# Substitutions in a minibinder against a DUF3168 domain-containing protein

The target is a DUF3168 domain-containing protein from Sandarakinorhabdus sp.

Target sequence: MSINVAVQAAVVAALIDLPGLTGVYDGPPSDAAAPYAVIGPDLVTDWSTKTEIGHAVRLVVTIWDDQPGAARLRGLVSAAQARLRALSGVHGGHRIVLVQMLRAGVAGPDAGWRPGSIEMRLFTHQQ

Starting binder sequence: SIILDLKKISDSDLILIAVKVASGFGYEDTEAVLDTIHDLVKYIDEDTISLDEFAKKLKEELEKLNQ

Backbone model:
Amino acid sequence: MSINVAVQAAVVAALIDLPGLTGVYDGPPSDAAAPYAVIGPDLVTDWSTKTEIGHAVRLVVTIWDDQPGAARLRGLVSAAQARLRALSGVHGGHRIVLVQMLRAGVAGPDAGWRPGSIEMRLFTHQQ
Amino acid sequence: SIILDLKKISDSDLILIAVKVASGFGYEDTEAVLDTIHDLVKYIDEDTISLDEFAKKLKEELEKLNQ
């Protein structure tokens, strides 16, 4: 399984049952009820060692909400961060060795929609 | 002291050991720290090393971040 597909599957599995989230999508959905998560963009670079093929994956997860205030979205971002920080194990033949949380935050609304983003790096070795 | 057999320990597991050692020196898992750990593991060429000597090598590399 490609590293991109493996990471996407791991993130979906971590977030799909997050309480309050209506869905998790691999790109902007055409008609999804708030609040929902979108996976991407991602950037893959080489993280190989002497003995293992490895990847460093920089990834953004964005949660979109439509509430007038940010309270619901901040809770979802916090809960999602906890799930993502705990990512581990082997997914599609790739071991998640380390997870680095880079930043998270909620921006102001635009056209009734407010984004909360989580940026992270995953470091993997292919099994 | 503990002896690490670098022919038998996977590079994944050695990186995890290095993260714990760096944390014991007070380093957080910043991008610079993780890149330093990765480079040390990638280029270490000993067949065996004591944990103490490994920690010493790692500390030397981490201190370069403060220069």

Nothing here has been tested in an assay, and every structure and effect on binding is a computed prediction.

## The binder's loop and helix 2

Trial 1. How does p.Asp29Leu/p.Thr30Asp affect the binder compared with the template, meaning the best design so far?

Result: It probably outperforms the template, and both substitutions are kept. In the binder's loop, Asp29 makes a backbone hydrogen bond to target Gln100, whereas Leu29 only grazes target Leu98 and Gln100. Position 30 brushes Gln100 either way. Binder Asp11 also loses a backbone hydrogen bond to target Glu52 but escapes its like charge, and that relief may contribute.

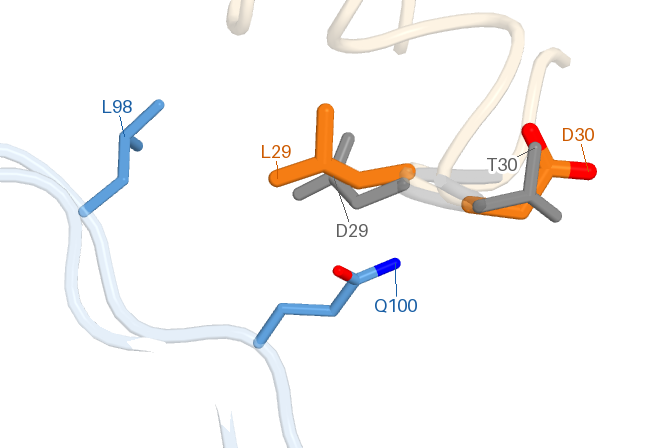
p.Asp29Leu/p.Thr30Asp near target Leu98 and Gln100, with old side chains gray, new ones orange and target residues blue. The close-ups each come from a single predicted structure, whose polar contacts are dashed; only those that persist from model to model count as bonds in the text.

Trial 2. Is the binder worse than the template after p.Leu34Glu/p.Glu63Lys?

Result: Yes, it is predicted to bind worse, and the template stays. Leu34, in helix 2, rests against target Leu98 and Phe123, while Glu63, in helix 3, has no lasting target contact. The variant cannot be placed reliably on the target, so neither substitution can be singled out.

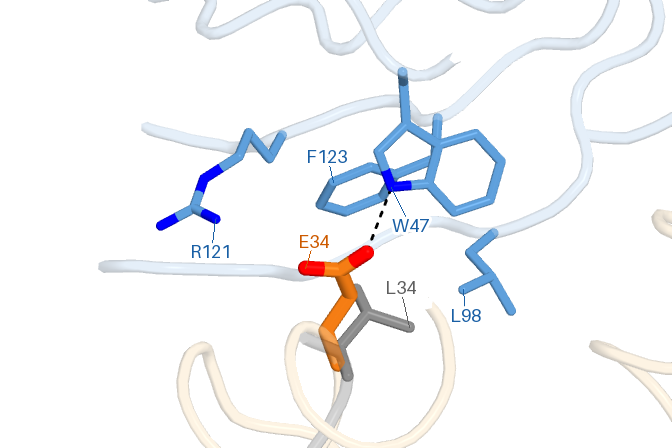
p.Leu34Glu beside target Trp47, Leu98, Arg121 and Phe123.

Trial 3. Can p.Leu16Ile/p.Gly24Lys/p.Leu34Glu out-bind the template?

Result: Yes, by prediction it can, and all three are carried forward. Glu34 gives up the leucine's contact with target Leu98, keeps Phe123 and hydrogen-bonds to target Trp47, whose ring NH is a plausible partner for a carboxylate. In helix 1, Ile16 retains target Val97 but lets go of Leu98, while binder Ile15 gains both. Position 24 stays off the target, and binder Ser12 loses a hydrogen bond to target Glu52. Set beside trial 2, this suggests that the value of Glu34 depends on the accompanying substitutions.

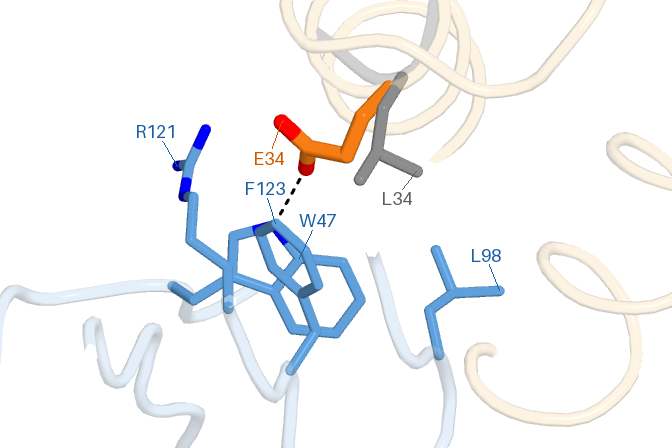
p.Leu34Glu among target Trp47, Leu98, Arg121 and Phe123.

## Helices 1 and 2 across the target's loop and strands

Trial 4. Is p.Asp11His/p.Leu29Ala/p.Glu31Met a good or a bad idea for binding?

Result: A bad idea, as predicted binding drops sharply. His11, in helix 1, preserves the aspartate's hydrogen bonds to target Thr49 and Thr51, while Ala29 loses a faint touch on the target. Glu31, in helix 2, forms salt bridges with target Arg58 and Arg121, but neutral Met31 merely leans on Arg121. Binder Glu34 also trades target Trp47 and Phe123 for Leu98. The lost charge pairing is a likely cost, despite a new salt bridge between binder Asp45 and target Lys50.

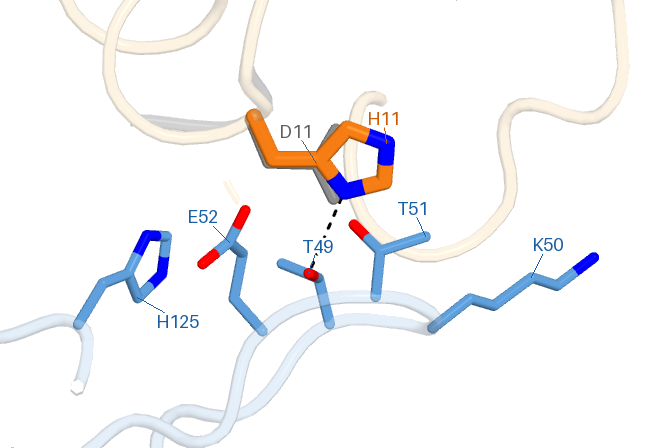
p.Asp11His beside target Thr49, Lys50, Thr51, Glu52 and His125.

Trial 5. How does p.Asp30Glu/p.Glu34Trp compare with the template?

Result: It probably falls far below it, with no dependable binding geometry. Lengthening Asp30 alters a residue that only skims target Gln100. Trp34 removes the carboxylate that bonds to target Trp47 and puts a bulky ring near Phe123, which seems the more disruptive change.

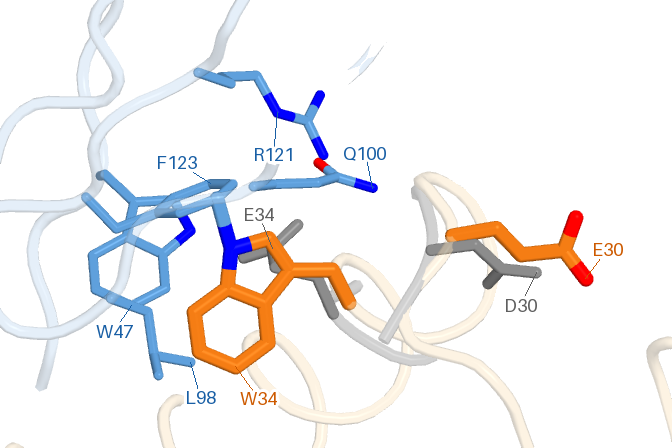
p.Asp30Glu/p.Glu34Trp near target Trp47, Leu98, Gln100, Arg121 and Phe123.

Trial 6. Does p.Ser12Asp/p.Ile15Leu make a worse binder than the template?

Result: Yes, it is expected to bind much worse, and its position on the target is uncertain. In the template's helix 1, Ser12 fits against target Arg95 and Val97 and hydrogen-bonds to His125, while Ile15 lies on target Trp47, Val97 and Leu98. Added charge at 12 or altered branching at 15 could spoil this fit.

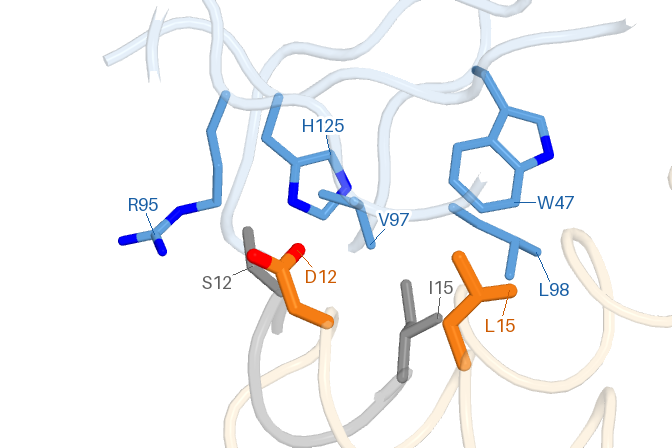
p.Ser12Asp/p.Ile15Leu with target Trp47, Arg95, Val97, Leu98 and His125.

Trial 7. Can p.Ser12Leu/p.Leu29Lys/p.Glu31Asp bind more tightly than the template?

Result: No, it is predicted to fall far short, and no trustworthy complex emerges. Leu12 lacks the serine hydroxyl for bonding to target His125. Lys29 adds charge near target Val99 and Gln100, and Asp31 may be too short to reach both target Arg58 and Arg121. Any of these could contribute.

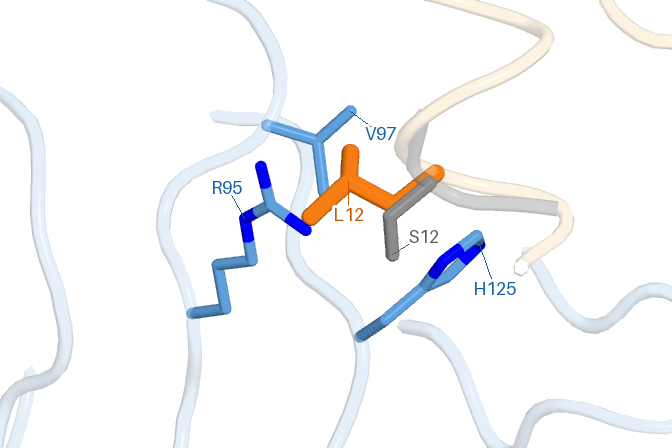
p.Ser12Leu near target Arg95, Val97 and His125, with the variant laid onto the template's pose.

## The rim of the interface and beyond

Trial 8. Is p.Tyr43Asn/p.Ile49Met/p.Ser50Thr good or bad for binding?

Result: Good, since predicted affinity rises, and this variant becomes the template. Binder position 43, in helix 2, only brushes target Lys50 as either tyrosine or asparagine. Binder positions 49 and 50 lie in a strand with no steady target contact before or after. The contacts do not explain the gain.

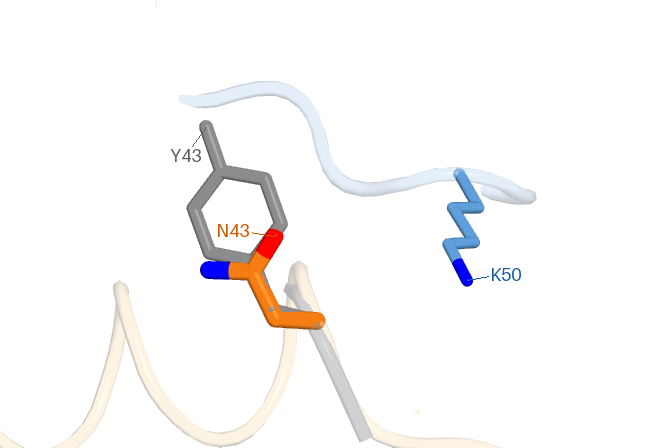
p.Tyr43Asn near target Lys50.

Trial 9. What does p.Lys24Arg/p.Leu29Asp/p.Glu63Lys do relative to the template?

Result: It probably underperforms by a wide margin, and cannot be positioned with confidence. Binder positions 24 and 63 are off the interface in the template. Asp29 restores the starting residue where leucine grazes target Val99 and Gln100, but now neighbours binder Asp30, so the two acids may repel. Lys63 also appears in trial 2, leaving it under suspicion too.

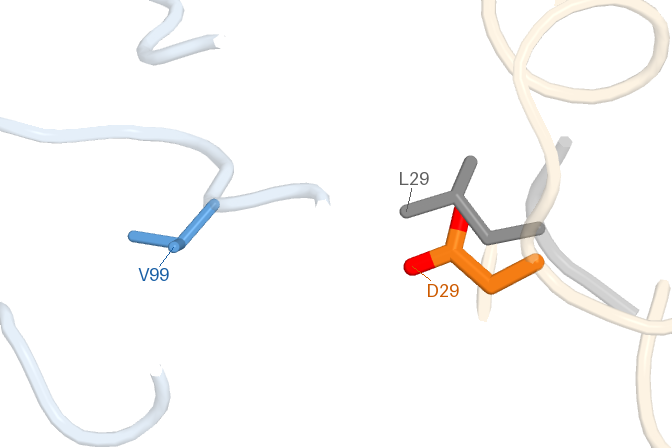
p.Leu29Asp near target Val99.

## Side chains facing the target's strands

Trial 10. Is the binder weaker than the template after p.Ser12Glu/p.Glu31Pro/p.Val41Ile?

Result: Yes, much weaker in the prediction, with no well-defined placement. Glu12 puts a long acid where serine fits by target Arg95 and His125. Pro31 removes the charge that pairs with target Arg121 and may distort helix 2. Val41, further along that helix, hardly meets target Thr49, so enlarging it seems a less likely cause.

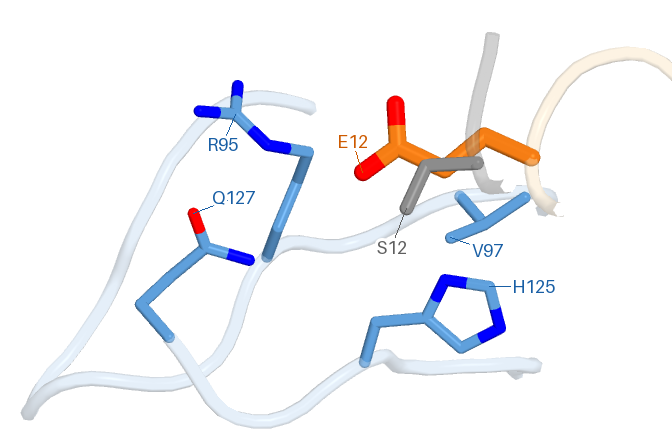
p.Ser12Glu near target Arg95, Val97, His125 and Gln127.

Trial 11. Can p.Ile15Leu/p.Glu34Phe out-bind the template?

Result: No, its computed binding falls far short. Leu15 keeps target Trp47 but loses the isoleucine's contacts with Val97 and Leu98. Phe34 spreads over target Leu98, Gln100 and Phe123 but gives up the hydrogen bond to Trp47. Binder Asp35 gains a salt bridge with target Arg121, yet the new contacts apparently cannot repay those lost.

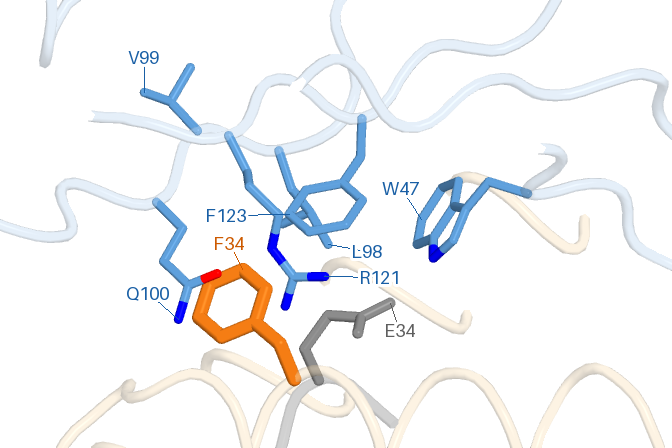
p.Glu34Phe among target Trp47, Leu98, Val99, Gln100, Arg121 and Phe123.

Trial 12. Is p.Asp13Lys/p.Asp30Tyr/p.Glu34Phe a good idea or a bad one?

Result: A bad one, as expected binding falls steeply and the arrangement of the complex is unclear. Asp13, in helix 1, forms a salt bridge with target Arg95, which a lysine would tend to repel. Tyr30 adds bulk near target Gln100, and Phe34 again removes the partner for target Trp47. Their separate costs are unknown.

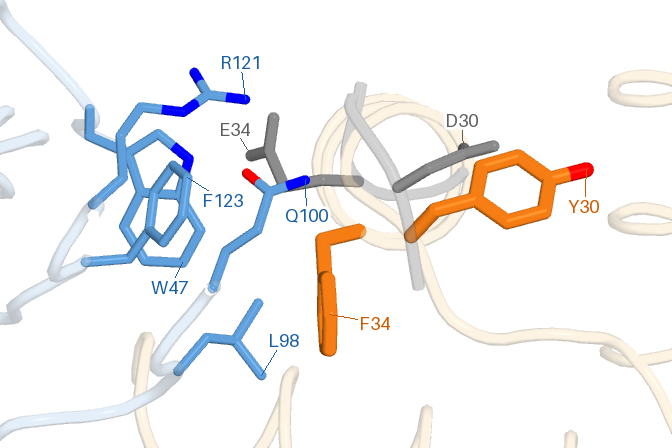
p.Asp30Tyr/p.Glu34Phe near target Trp47, Leu98, Gln100, Arg121 and Phe123, with the variant laid onto the template's pose.

## Helices 2 and 3 away from the target

Trial 13. How does p.Asp35Glu/p.Leu40Phe/p.Glu61Lys fare against the template?

Result: It probably outperforms it, and all three substitutions join the template. Binder positions 35 and 40, in helix 2, and 61, in helix 3, make no persistent target contact before or after. Glutamate generally suits a helix better than aspartate, so an effect on the binder's own fold is possible, but the contacts offer no explanation.

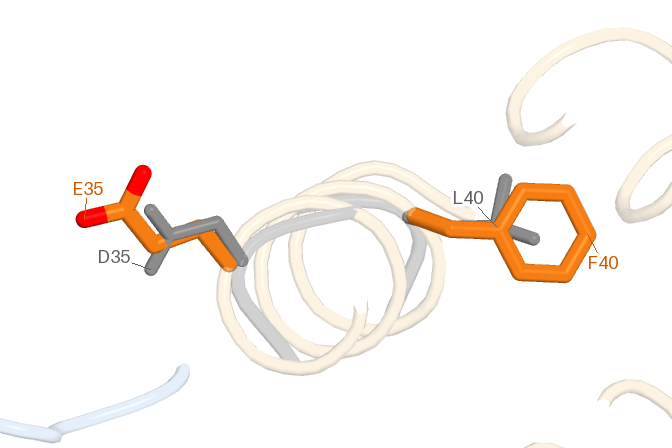
p.Asp35Glu/p.Leu40Phe, with no target residue close enough to be drawn.

## Around the target's Trp47 loop and hydrophobic patch

Trial 14. Does p.Asp11Ser/p.Ile16Phe/p.Glu31Phe leave the binder worse than the template?

Result: Yes, it is modelled to bind far worse, without a convincing pose. Ser11 may be too short to replace the aspartate's hydrogen bonds to target Thr49 and Thr51. Phe16 may crowd target Val97, where isoleucine rests, and Phe31 cannot form the glutamate's salt bridges with target Arg58 and Arg121.

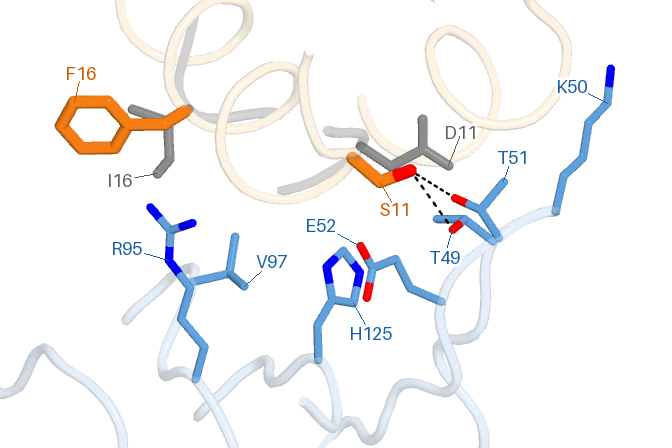
p.Asp11Ser/p.Ile16Phe near target Thr49, Thr51, Glu52, Arg95, Val97 and His125.

Trial 15. Can p.Ala18Gly/p.Leu29Asp/p.Lys56Asp beat the template?

Result: No, it is predicted to trail far behind, and its placement is unreliable. Ala18, in helix 1, and Lys56, in helix 3, do not engage the target, but glycine and aspartate could weaken those helices. Asp29 again replaces the leucine bordering target Val99 and Gln100. Such slight contacts alone do not account for the loss.

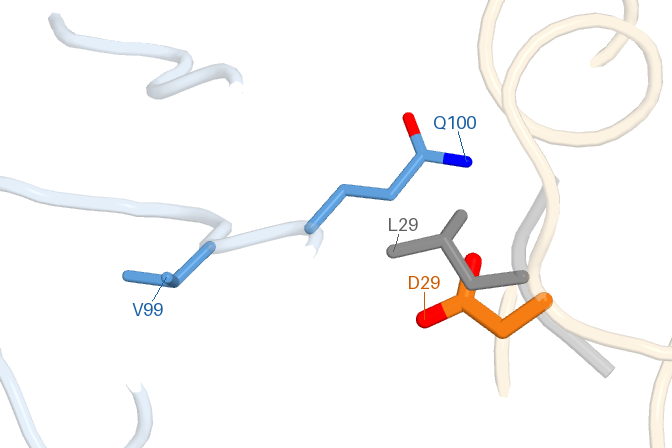
p.Leu29Asp near target Val99 and Gln100.

Trial 16. Is p.Asp13Ser/p.His38Trp a good or a bad move for binding?

Result: A bad move, with predicted binding dropping heavily and no credible complex. Ser13 removes the charge that pairs with target Arg95. His38, in helix 2, lies against target Trp47 and hydrogen-bonds to the backbone of Trp47 and Ser48. A larger ring may fit that loop less well, although either substitution could be responsible.

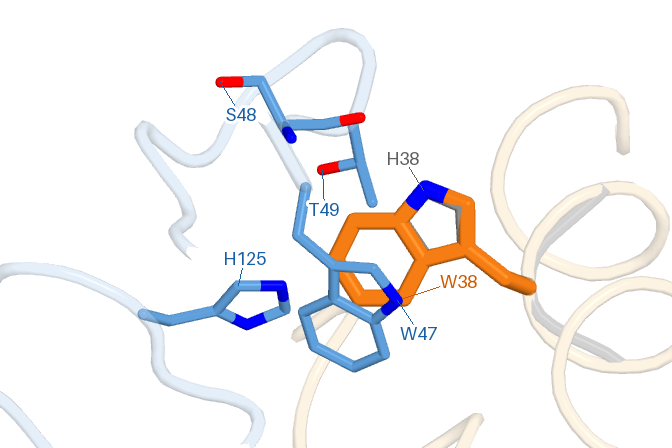
p.His38Trp near target Trp47, Ser48, Thr49 and His125, with the variant laid onto the template's pose.

Trial 17. How does p.Asp11Glu/p.Ile15Phe/p.Glu34Trp measure up to the template?

Result: It probably binds much more weakly, and how it would sit is unresolved. Glu11 lengthens the acid that bonds to target Thr49 and Thr51. Phe15 and Trp34 replace two residues that both contact target Trp47, so their rings may compete for space. The hydrogen-bonding carboxylate at 34 is also gone.

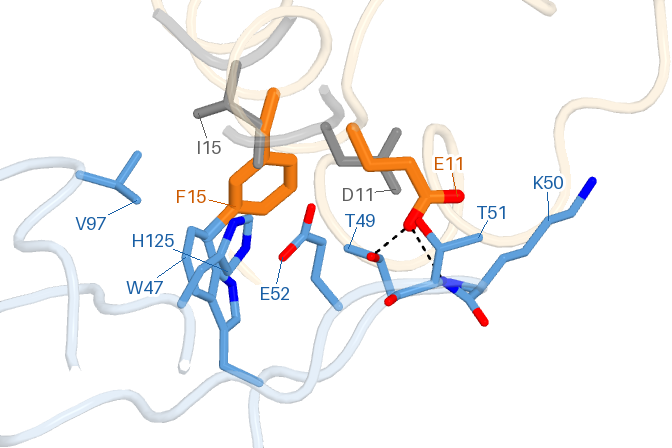
p.Asp11Glu/p.Ile15Phe near target Trp47, Thr49, Thr51, Glu52, Val97 and His125.

Trial 18. Is the binder worse than the template after p.His38Trp/p.Ile44Val?

Result: Yes, it is predicted to bind far worse. Trp38 keeps the histidine's hydrogen bonds to the backbone of target Trp47 and Ser48 and extends its packing to Asp46 and Ser48. Binder Lys42 newly meets target Thr49, and loop position 44 grazes target Lys50 as before. These contacts do not explain the drop. Both variants carrying Trp38 fare badly, which casts suspicion on it without isolating it.

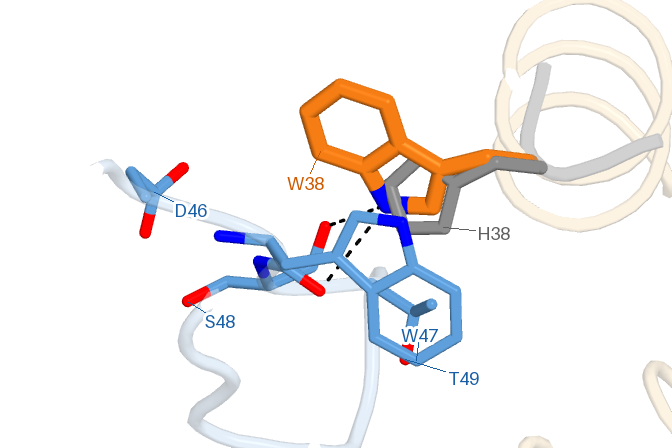
p.His38Trp beside target Asp46, Trp47, Ser48 and Thr49.

## What the target wants from a binder

The best design overall comes from trial 13 and carries the substitutions of trials 1, 3, 8 and 13. It is predicted to bind far better than the starting binder, with a confidently modelled interface.

Final binder sequence: SIILDLKKISDSDLIIIAVKVASKFGYELDEAVEETIHDFVKNIDEDTMTLDEFAKKLKEKLEKLNQ

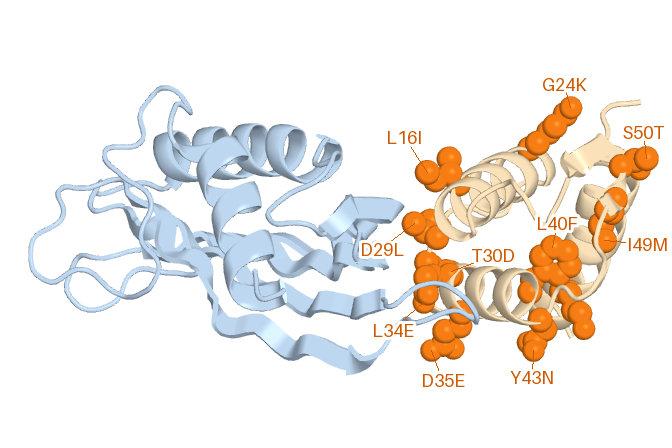
The whole final complex, with the target pale blue, the binder pale orange and side chains that differ from the start as orange spheres.

The predictions favor aliphatic side chains on helix 1 over the target's hydrophobic patch: binder Ile15 on target Trp47, Val97 and Leu98, binder Ile16 on Val97, and binder Val19 on Leu98. Polar residues flank them, with binder Asp11 hydrogen-bonding to target Thr49 and Thr51, a small Ser12 bonding to target His125, and an acidic Asp13 pairing with target Arg95.

On helix 2, they favor a long acid at 31 for target Arg58 and Arg121. Binder Glu34, alongside the other substitutions of trial 3, bonds to target Trp47 and packs against Phe123, while binder His38 holds the backbone of target Trp47 and Ser48. Some predicted gains also arise away from the interface, for reasons the contacts leave open.

The predictions disfavor variants that enlarge Ser12, reshape Ile15, remove the negative charge at 13 or 31, replace Leu29, or put large aromatic rings at 34 or 38. Every trial combines substitutions, so these preferences are inferences from recurring patterns. Together they favor preserving the existing fit and polar partners over adding bulk for extra contact.